# Designing a minibinder against MntR

The target is the transcriptional regulator MntR from a Gemmatimonadota bacterium.

Target sequence: MILHYLPIMKDTGLSRSAEDYLKAVYSLNERGEAAGTNELARALEVQPGSVSGMIRRLAEEGLLEHEPYRGVRLTAEGSREALKILRRHRIIESFLVRRLGYDWEDVHAEAERLEHAASDRLIDRMAEAMGNPTTDPHGAPIPNREGKIDATPWPRLDEVAAGRRVTVRAVSDEDPERLRYFKSVSVVPGARAVVQRSGTDGGPVTLMVDGASEPLSMRPAVARRVAVAEM

Starting binder sequence: MRRRRRRRRRIIRKLRQLLRRIRRRRASGDANNEDLREFFQEFIEILEEMAEDGVEYDEEIEELIFEILQEFLN

Structure prediction before any mutation:
């Protein structure tokens, strides 16, 4: 991998590869974990050897902090840049679903293509046309123009005790098959349900979605992708 | 540079052609969501080419982009 220095084509001034790295680190850090070389290589589908070079370059630019044995995390400036990229991504996904009729499981790859090419002015026009949404179709918060984001630490479905009522806040998954599954069982933003069996012991999570005829069961790894508000 | 100016002209031609095709399809009354998605994919391809070729978002290109976006909004 090479940090590709394009002329001033984007408002951020970062290459596509650099932007992808910052977004990936943000996602890992959001979960409260430092981003390791293997985690980043998997997320970005690149060789682990390529990760080290980009990390060093981004750290030299003041966007990442290198933490021995824990990988990297974003600096304050790195976070600002990552949130600009995330905003572009989430506005584009919202536009694709709301204006072009994409299914929510099909939008991620298309949004990835456009987010690196679109100017902030284009993104702002798309946002304005939709009434400046604050969440995307998956329930994820959309950063504002100033790089602020609702960072409410909603619990994950696999952490919820049996007997609790929940409202689904977001589904943080990019796998189209898993997104189709969630839609097929009505686990979507705004849905209400009762947790019948907790996943805290590593066993399956059982959930009774309001209006469903039968409870559903899912592995903790799948349930972990669902952010909820406990009632 | 001279190659950059040729690339810019190519981008403008592609944007204009796309805009005309969208307008023609909508004028016929046949445009559906699948057609719009295909046009939007073409739009994305042009923007990606622009970035790869180092073509800047100048006033003329931005105007064409916004006209195309407006067609998707209507």
């Amino acid at each position: 991998m090479i940090l590709h220095y394009l002329p001033i084509m984007k408002d951020t001034g970062l290459s596509r590869s650099a932007e992808d790295y910052l977004k990936a680190v943000y996602s890992l850090n959001e979960r409260g974990e430092a981003a390791g070389t293997n985690e980043l290589a998997r997320a970005l589908e690149v060789q682990p050897g390529s990760v080290s070079g980009m990390i060093r370059r981004l750290a030299e630019e003041g966007l990442l902090e290198h933490e021995p044995y824990r990988g990297v995390r974003l600096t304050a400036e790195g976070s600002r840049e990552a949130l600009k990229i995330l905003r572009r991504h989430r506005i584009i996904e919202s536009f694709l679903v709301r204006r072009l009729g994409y299914d929510w499981e099909d939008v991620h790859a298309e949004a990835e293509r456009l987010e690196h090419a679109a100017s902030d002015r284009l993104i702002d026009r798309m946002a304005e046309a939709m009434g400046n949404p604050t969440t995307d179709p998956h329930g994820a918060p959309i950063p504002n123009r100033e790089g602020k984001i609702d960072a409410t630490p909603w619990p994950r479905l696999d952490e919820v005790a049996a007997g609790r009522r929940v409202t689904v806040r977001a589904v943080s998954d990019e796998d189209p098959e898993r997104l189709r599954y969630f839609k097929s069982v009505s686990v979507v933003p705004g849905a209400r349900a009762v947790v019948q069996r907790s996943g805290t012991d590593g066993g399956p999570v059982t959930l009774m979605v309001d209006g469903a005829s039968e409870p559903l069961s899912m592995r903790p790894a799948v349930a972990r992708r669902v952010a909820v508000a406990e009632m | 540079m001279r190659r950059r100016r040729r690339r810019r002209r190519r981008i403008i031609r592609k944007l204009r052609q796309l805009l005309r095709r969208i307008r023609r399809r909508r004028a016929s009354g046949d445009a559906n969501n699948e057609d719009l998605r295909e046009f939007f994919q073409e739009f994305i391809e042009i923007l990606e080419e622009m970035a790869e070729d180092g073509v800047e978002y100048d006033e003329e290109i931005e105007e064409l982009i916004f006209e195309i976006l407006q067609e998707f909004l209507n």

All structures and binding outcomes here are computational predictions, and none comes from an assay.

## Helix 2 and the target surface from Leu100 to Leu114

Variant 1. Glu48, on the binder's helix 2, forms a salt bridge with target Arg113. What does reversing its charge with E48R do?

Result: The variant comes out behind the starting design in the prediction, with no reliable binding pose. Losing the salt bridge is probably costly in this sequence context. The start remains the working design.

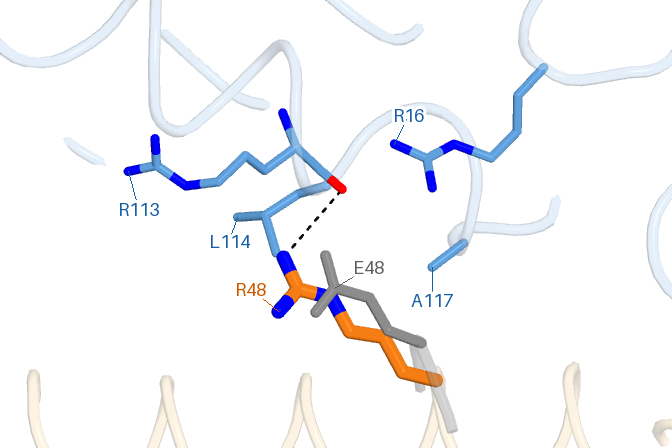
E48R beside target Arg16, Arg113, Leu114 and Ala117, with the old side chain gray, the new one orange and target residues blue. These views use one predicted model apiece and draw its polar contacts as dashes; some don't hold up in repeat predictions, and the text doesn't count them.

Variant 2. Binder Gln41, also on helix 2, hydrogen-bonds to target Glu110. How does Q41Y fare?

Result: It falls behind in the prediction and is dropped. The binder cannot be placed with confidence, so a poor fit for the rigid ring is only an inference.

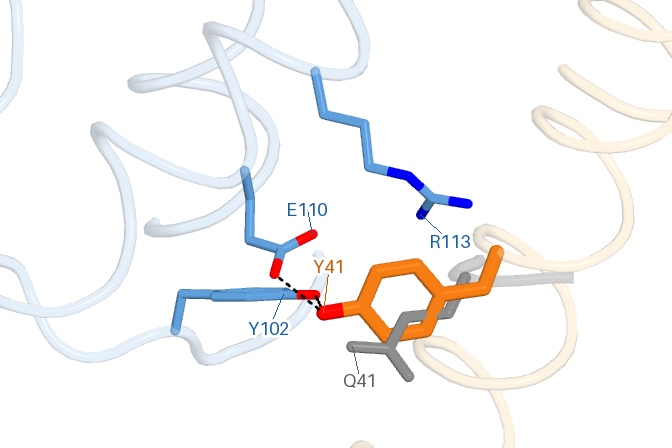
Q41Y with target Tyr102, Glu110 and Arg113.

Variant 3. Binder Arg37 hydrogen-bonds to the backbone of target Leu100 and Gly101 and rests against Tyr102. Binder Asn33 grazes Leu100 and Gly101, while the binder's loop residues Val55 and Glu56 make no lasting contact. What follows from N33S, R37A, V55A and E56Q together?

Result: The prediction puts this variant far behind, without a dependable pose. Removing the Arg37 hydrogen bonds is the likeliest cause, though no edit is isolated.

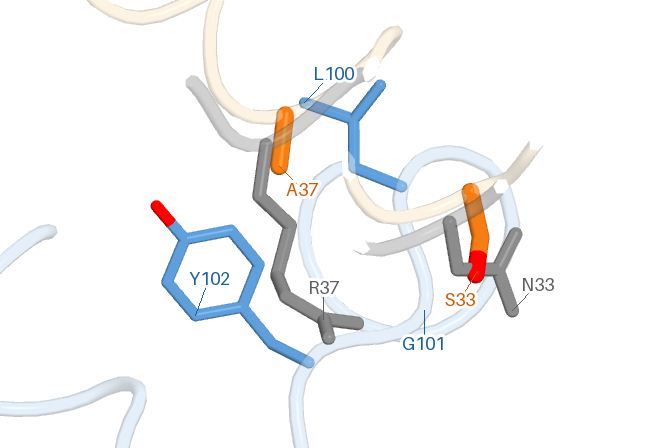
R37A and N33S with target Leu100, Gly101 and Tyr102.

Variant 4. The working design still has Gln41 hydrogen-bonded to target Glu110. What happens with Q41R?

Result: This variant comes out far ahead in the prediction and becomes the working design. Arg41 only brushes target Tyr102 and Glu110, so its contacts do not explain the size of the gain. A flexible, positive side chain may suit the neighborhood of acidic Glu110.

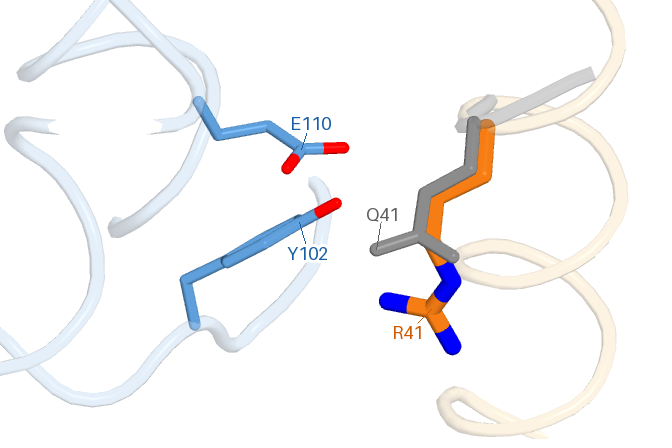
Q41R with target Tyr102 and Glu110.

Variant 5. Binder Ile44 lies against target Glu110, Arg113 and Leu114, one turn from the lightly engaged Arg41. Binder Glu52 and Glu56 have no steady partners. Where do R41N, I44R, E52V and E56G leave the design?

Result: They leave it behind in the prediction. Arg44 forms a salt bridge with target Glu110 and still meets Leu114, but brings its charge close to Arg113. Asn41 only skims Glu110, and binder Glu48 stops packing against Arg113. Charge repulsion or the loss of Arg41 may outweigh the new bridge.

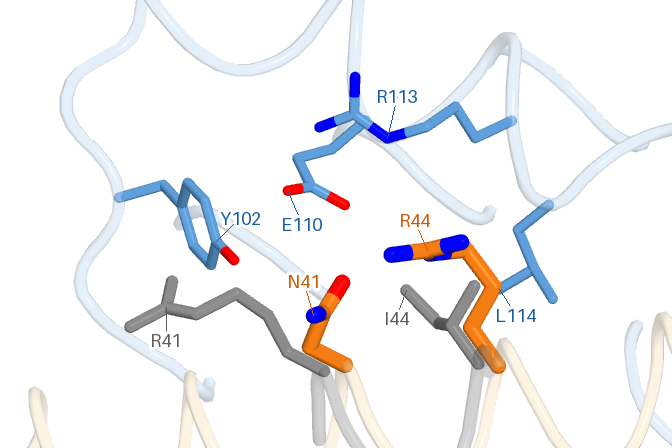
I44R and R41N with target Tyr102, Glu110, Arg113 and Leu114.

Variant 6. Binder Arg41 makes glancing contact with target Tyr102 and Glu110, and binder Glu52 makes none that lasts. How do R41Y and E52D compare?

Result: The pair lands far behind in the prediction. Tyr41 leans on target Glu110 and Arg113 and hydrogen-bonds to the latter, but binder Ile44 loses its packing with Glu110, as does Glu48 with Arg113. Taken with variant 2, this suggests that a ring fits poorly at position 41, although E52D may contribute.

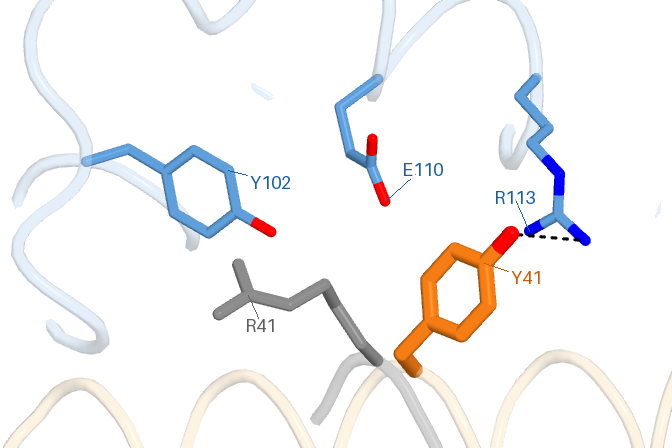
R41Y with target Tyr102, Glu110 and Arg113.

## Helices 2 and 3 around the hydrophobic patch

Variant 7. Phe66, on binder helix 3, sits against target Arg121 and Leu122. Binder Leu36 grazes target Leu100, Arg41 brushes target Tyr102 and Glu110, and Glu56 has no steady partner. What is the effect of L36E, R41K, E56D and F66Y?

Result: The variant comes out far behind in the prediction and yields no trustworthy pose. Replacing Arg41, adding an acid near Leu100 or bringing a hydroxyl toward Leu122 could each be responsible.

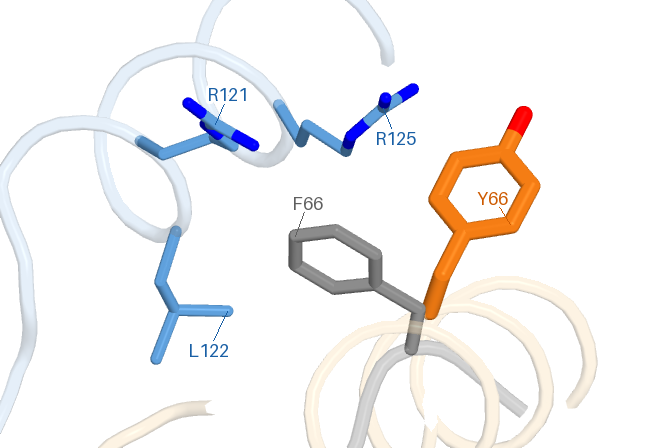
F66Y with target Arg121, Leu122 and Arg125.

Variant 8. Binder Leu36 scarcely reaches target Leu100, while binder Glu48 lies against target Arg113 in a salt bridge. What do L36K and E48R do together?

Result: They come out ahead in the prediction, and both join the working design. Lys36 settles against Leu100. Arg48 runs along Arg113 and hydrogen-bonds to its backbone, despite the nearby positive charges of target Arg16 and Arg113. Binder Gln70 gains a hydrogen bond to target Arg125, while Arg37 loses its bond to target Gly101 and Leu69 its contact with target Leu122.

E48R alone falls behind in variant 1, so either its effect depends on Arg41 or Lys36, or L36K more than covers its cost.

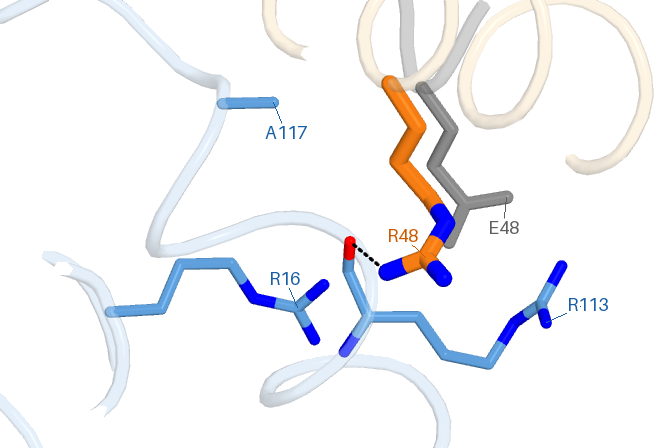
E48R with target Arg16, Arg113 and Ala117.

Variant 9. On binder helix 2, Ile44 contacts target Glu110, Arg113 and Leu114, and Glu45 forms a salt bridge with Arg113. On helix 3, Phe66 meets target Arg121 and Leu122, and Leu73 meets target Phe95, Arg99 and Ala129. How do I44V, E45D, F66L and L73I fare?

Result: The prediction places the set ahead, and all four edits carry forward. Val44 keeps Arg113 and Leu114, Asp45 keeps the bridge, and Leu66 lies against target Arg121 and Arg125. Ile73 retains Phe95 and Ala129, and its backbone hydrogen-bonds to Arg99.

Binder Phe40 now reaches target Met126, and Leu69 regains target Leu122. Smaller or reshaped side chains of similar chemistry may let the helices seat more closely, but no single edit can be credited.

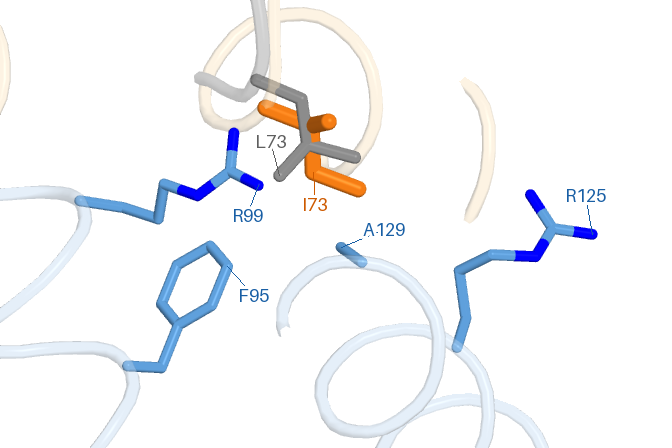
L73I with target Phe95, Arg99, Arg125 and Ala129.

Variant 10. Binder Arg37 rests on target Leu100 and Tyr102 and hydrogen-bonds to the Leu100 backbone. Binder Leu69 nestles among target Phe95, Leu122, Arg125 and Met126. What comes of R37L with L69V?

Result: This variant falls far behind in the prediction. Leu37 keeps the packing but not the hydrogen bond, Val69 reaches only Leu122, and binder Phe40 loses Met126. Valine is probably too short to fill this hydrophobic site, though both edits may matter.

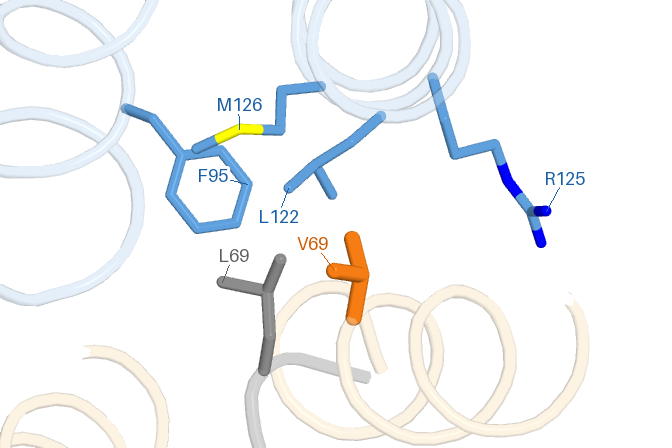
L69V with target Phe95, Leu122, Arg125 and Met126.

Variant 11. Binder Lys36 lies against target Leu100, and binder Leu47 skims target Leu114, Ala117 and Leu122. What happens with K36S and L47I?

Result: The variant comes out about level in the prediction and is not adopted. Ile47 sits more firmly on Leu114 and Ala117, while Ser36 hardly reaches Leu100. Binder Glu62 loses its salt bridge to target Arg121, and binder Phe72 parts from Leu100. The gains and losses plausibly cancel.

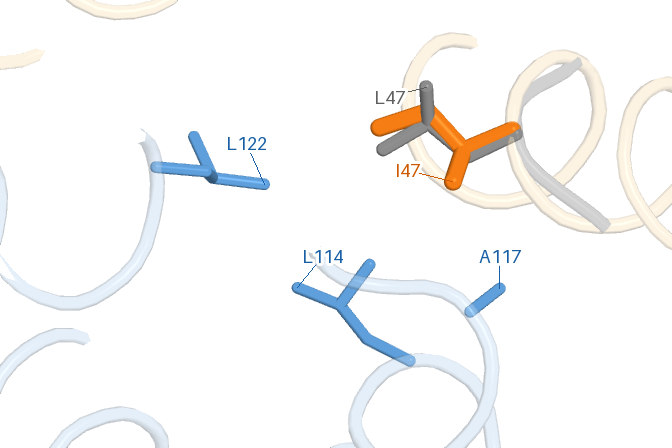
L47I with target Leu114, Ala117 and Leu122.

Variant 12. On binder helix 3, Glu62 lies against target Arg121 in a salt bridge, and Leu69 contacts target Phe95, Leu122, Arg125 and Met126. How do E62P and L69M compare?

Result: They come out behind in the prediction. Pro62 only grazes Arg121, and Met69 keeps the old partners except Arg125. Binder Ile73 picks up Arg125, but binder Ile65 loses Leu122. Proline removes the bridge and may distort the helix, though methionine's share is unknown.

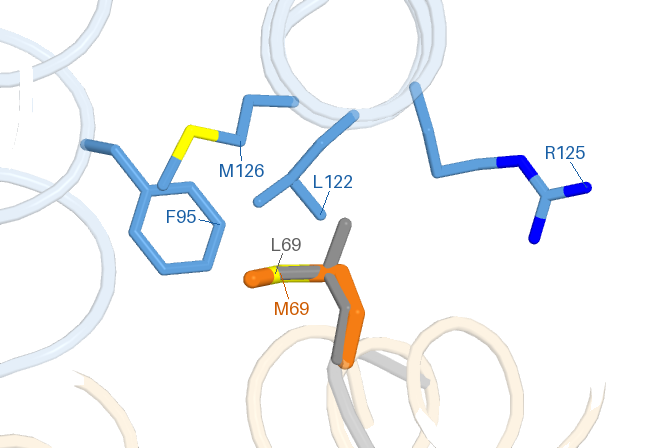
L69M with target Phe95, Leu122, Arg125 and Met126.

## The contact face of helix 2 and the adjoining loop

Variant 13. Binder Phe43 now makes only slight contact with target Leu122. What does adding a hydroxyl through F43Y do?

Result: The prediction is roughly even, and Phe43 stays. Tyr43 touches Leu122 just as lightly, suggesting that the hydroxyl finds room but no partner.

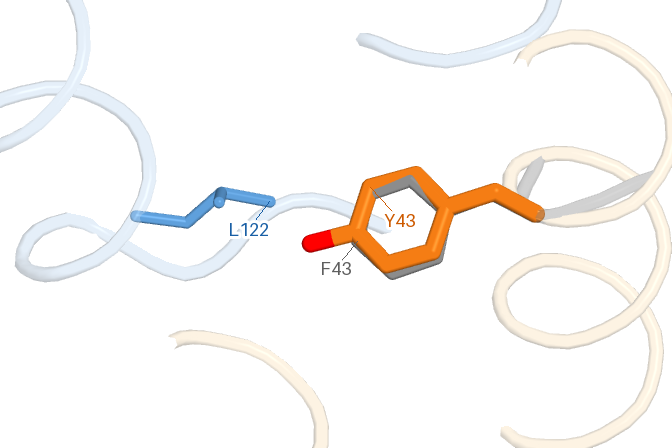
F43Y with target Leu122.

Variant 14. Binder Arg48 lies along target Arg113, hydrogen-bonds to its backbone and sits near the like charges of Arg113 and target Arg16. How does R48Y fare?

Result: It comes out behind in the prediction. Tyr48 rests against Arg16 but gives up Arg113, and binder Leu66 loses target Arg125. The hold on Arg113 appears to be worth more than relief from repulsion.

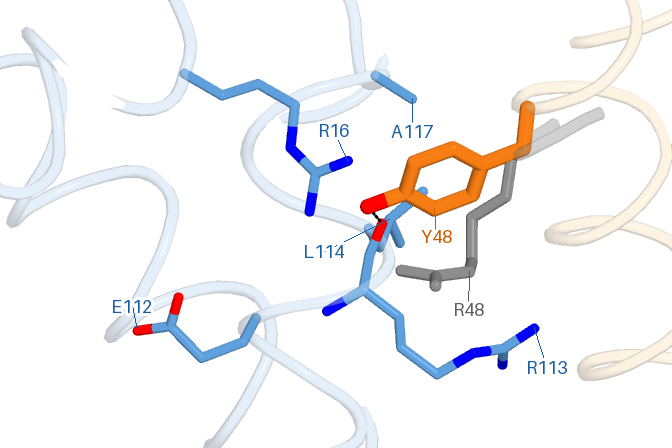
R48Y with target Arg16, Glu112, Arg113, Leu114 and Ala117.

Variant 15. Binder Phe40 is surrounded by target Phe95, Leu96, Leu100, Leu114 and Met126. What follows from F40Y?

Result: The two designs are about level in the prediction, and Phe40 is retained. Tyr40 keeps only Leu96 and Leu100, while binder Leu47 takes up contact with Leu114, which may partly compensate.

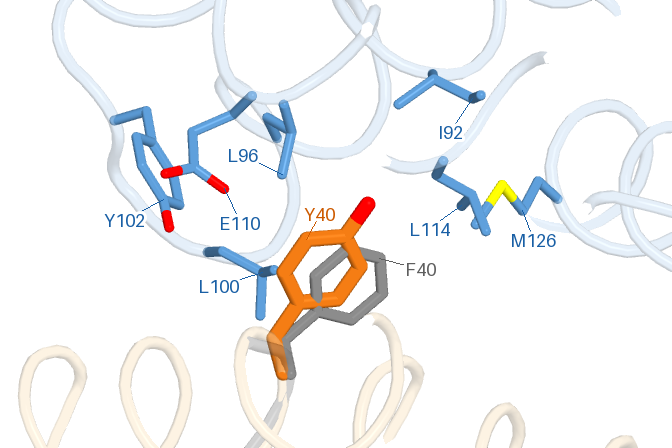
F40Y among target residues including Leu96, Leu100, Leu114 and Met126.

Variant 16. Binder Phe40 occupies that same patch, Val44 meets target Arg113 and Leu114, and Leu47 skims target Leu114, Ala117 and Leu122. In the binder's loop, Tyr57 hydrogen-bonds to the backbone of target Ala117 and rests on Ser119. What do F40Y, V44T, L47K and Y57F do together?

Result: The variant ends up far behind in the prediction. New hydrogen bonds link Tyr40 to the target's Glu110 backbone, Thr44 to Arg113 and Lys47 to the Ala117 backbone. However, Phe57 has no lasting contact, and binder Arg48 loses its hold on Arg113.

Since F40Y alone is about neutral, the cost probably comes from the other edits or the combination. The missing Tyr57 hydroxyl and the polar groups near Leu114 are plausible causes.

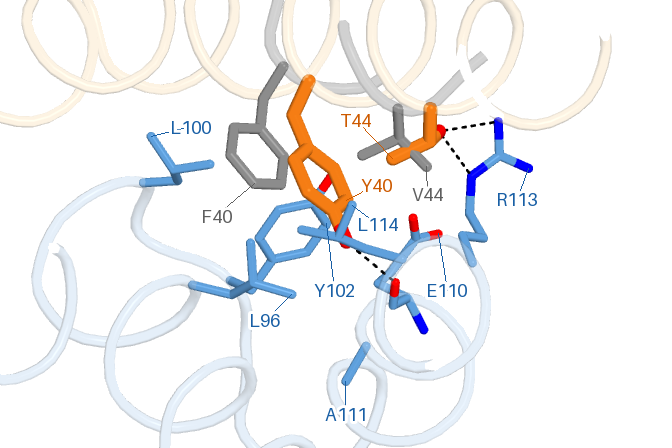
F40Y and V44T among target residues including Leu96, Leu100, Glu110, Arg113 and Leu114.

Variant 17. Binder Arg37 hydrogen-bonds to the backbone of target Leu100 and lies against Leu100 and Tyr102. What does R37L do on its own?

Result: It comes out behind in the prediction. Leu37 preserves the packing, but its side chain cannot donate a hydrogen bond, and a new one from binder Lys36 to the target's Arg99 backbone apparently does not make up for that. The larger drop in variant 10 points to an added cost from L69V.

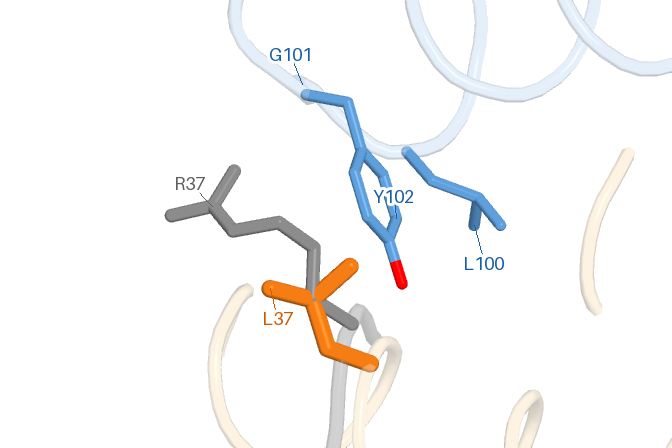
R37L with target Leu100, Gly101 and Tyr102.

## The whole interface

The best design overall is variant 9, which carries L36K, Q41R, I44V, E45D, E48R, F66L and L73I. It comes out far ahead of the start in the prediction, with a confidently modelled interface.

Final binder sequence: MRRRRRRRRRIIRKLRQLLRRIRRRRASGDANNEDKREFFREFVDILREMAEDGVEYDEEIEELILEILQEFIN

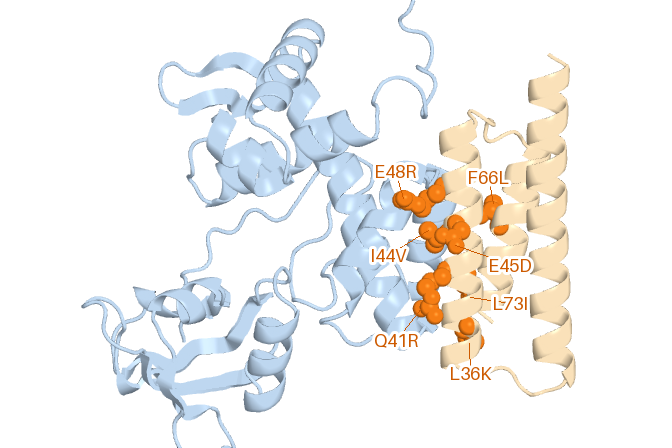
The final complex, with the target pale blue, the binder pale orange and side chains that differ from the start as orange spheres.

The predictions favor a hydrophobic core of binder Phe40, Val44, Ile65, Leu69, Phe72 and Ile73 over target Phe95, Leu96, Leu100, Leu114, Leu122, Met126 and Ala129. Position 69 appears to need leucine's reach, while tyrosine is tolerated at 40 or 43 without gain. Val44, Asp45, Leu66 and Ile73 are favored as a set.

Around that core, the clearest preferences are for arginine at binder position 41, which hydrogen-bonds to target Tyr102 in the final model, and at 37, which bonds to the target's Leu100 backbone. Binder Arg48, favored in company with Lys36 and Arg41, and Tyr57 also hold the target backbone, at Arg113 and Ala117. Acids at binder positions 45 and 62 pair with target Arg113 and Arg121.

The predictions disfavor tyrosine at binder positions 41 and 48 and leucine at 37. With less certainty, because the edits come in groups, they also argue against valine at 69, proline at 62, polar or charged residues at 44 and 47, and removing the Tyr57 hydroxyl.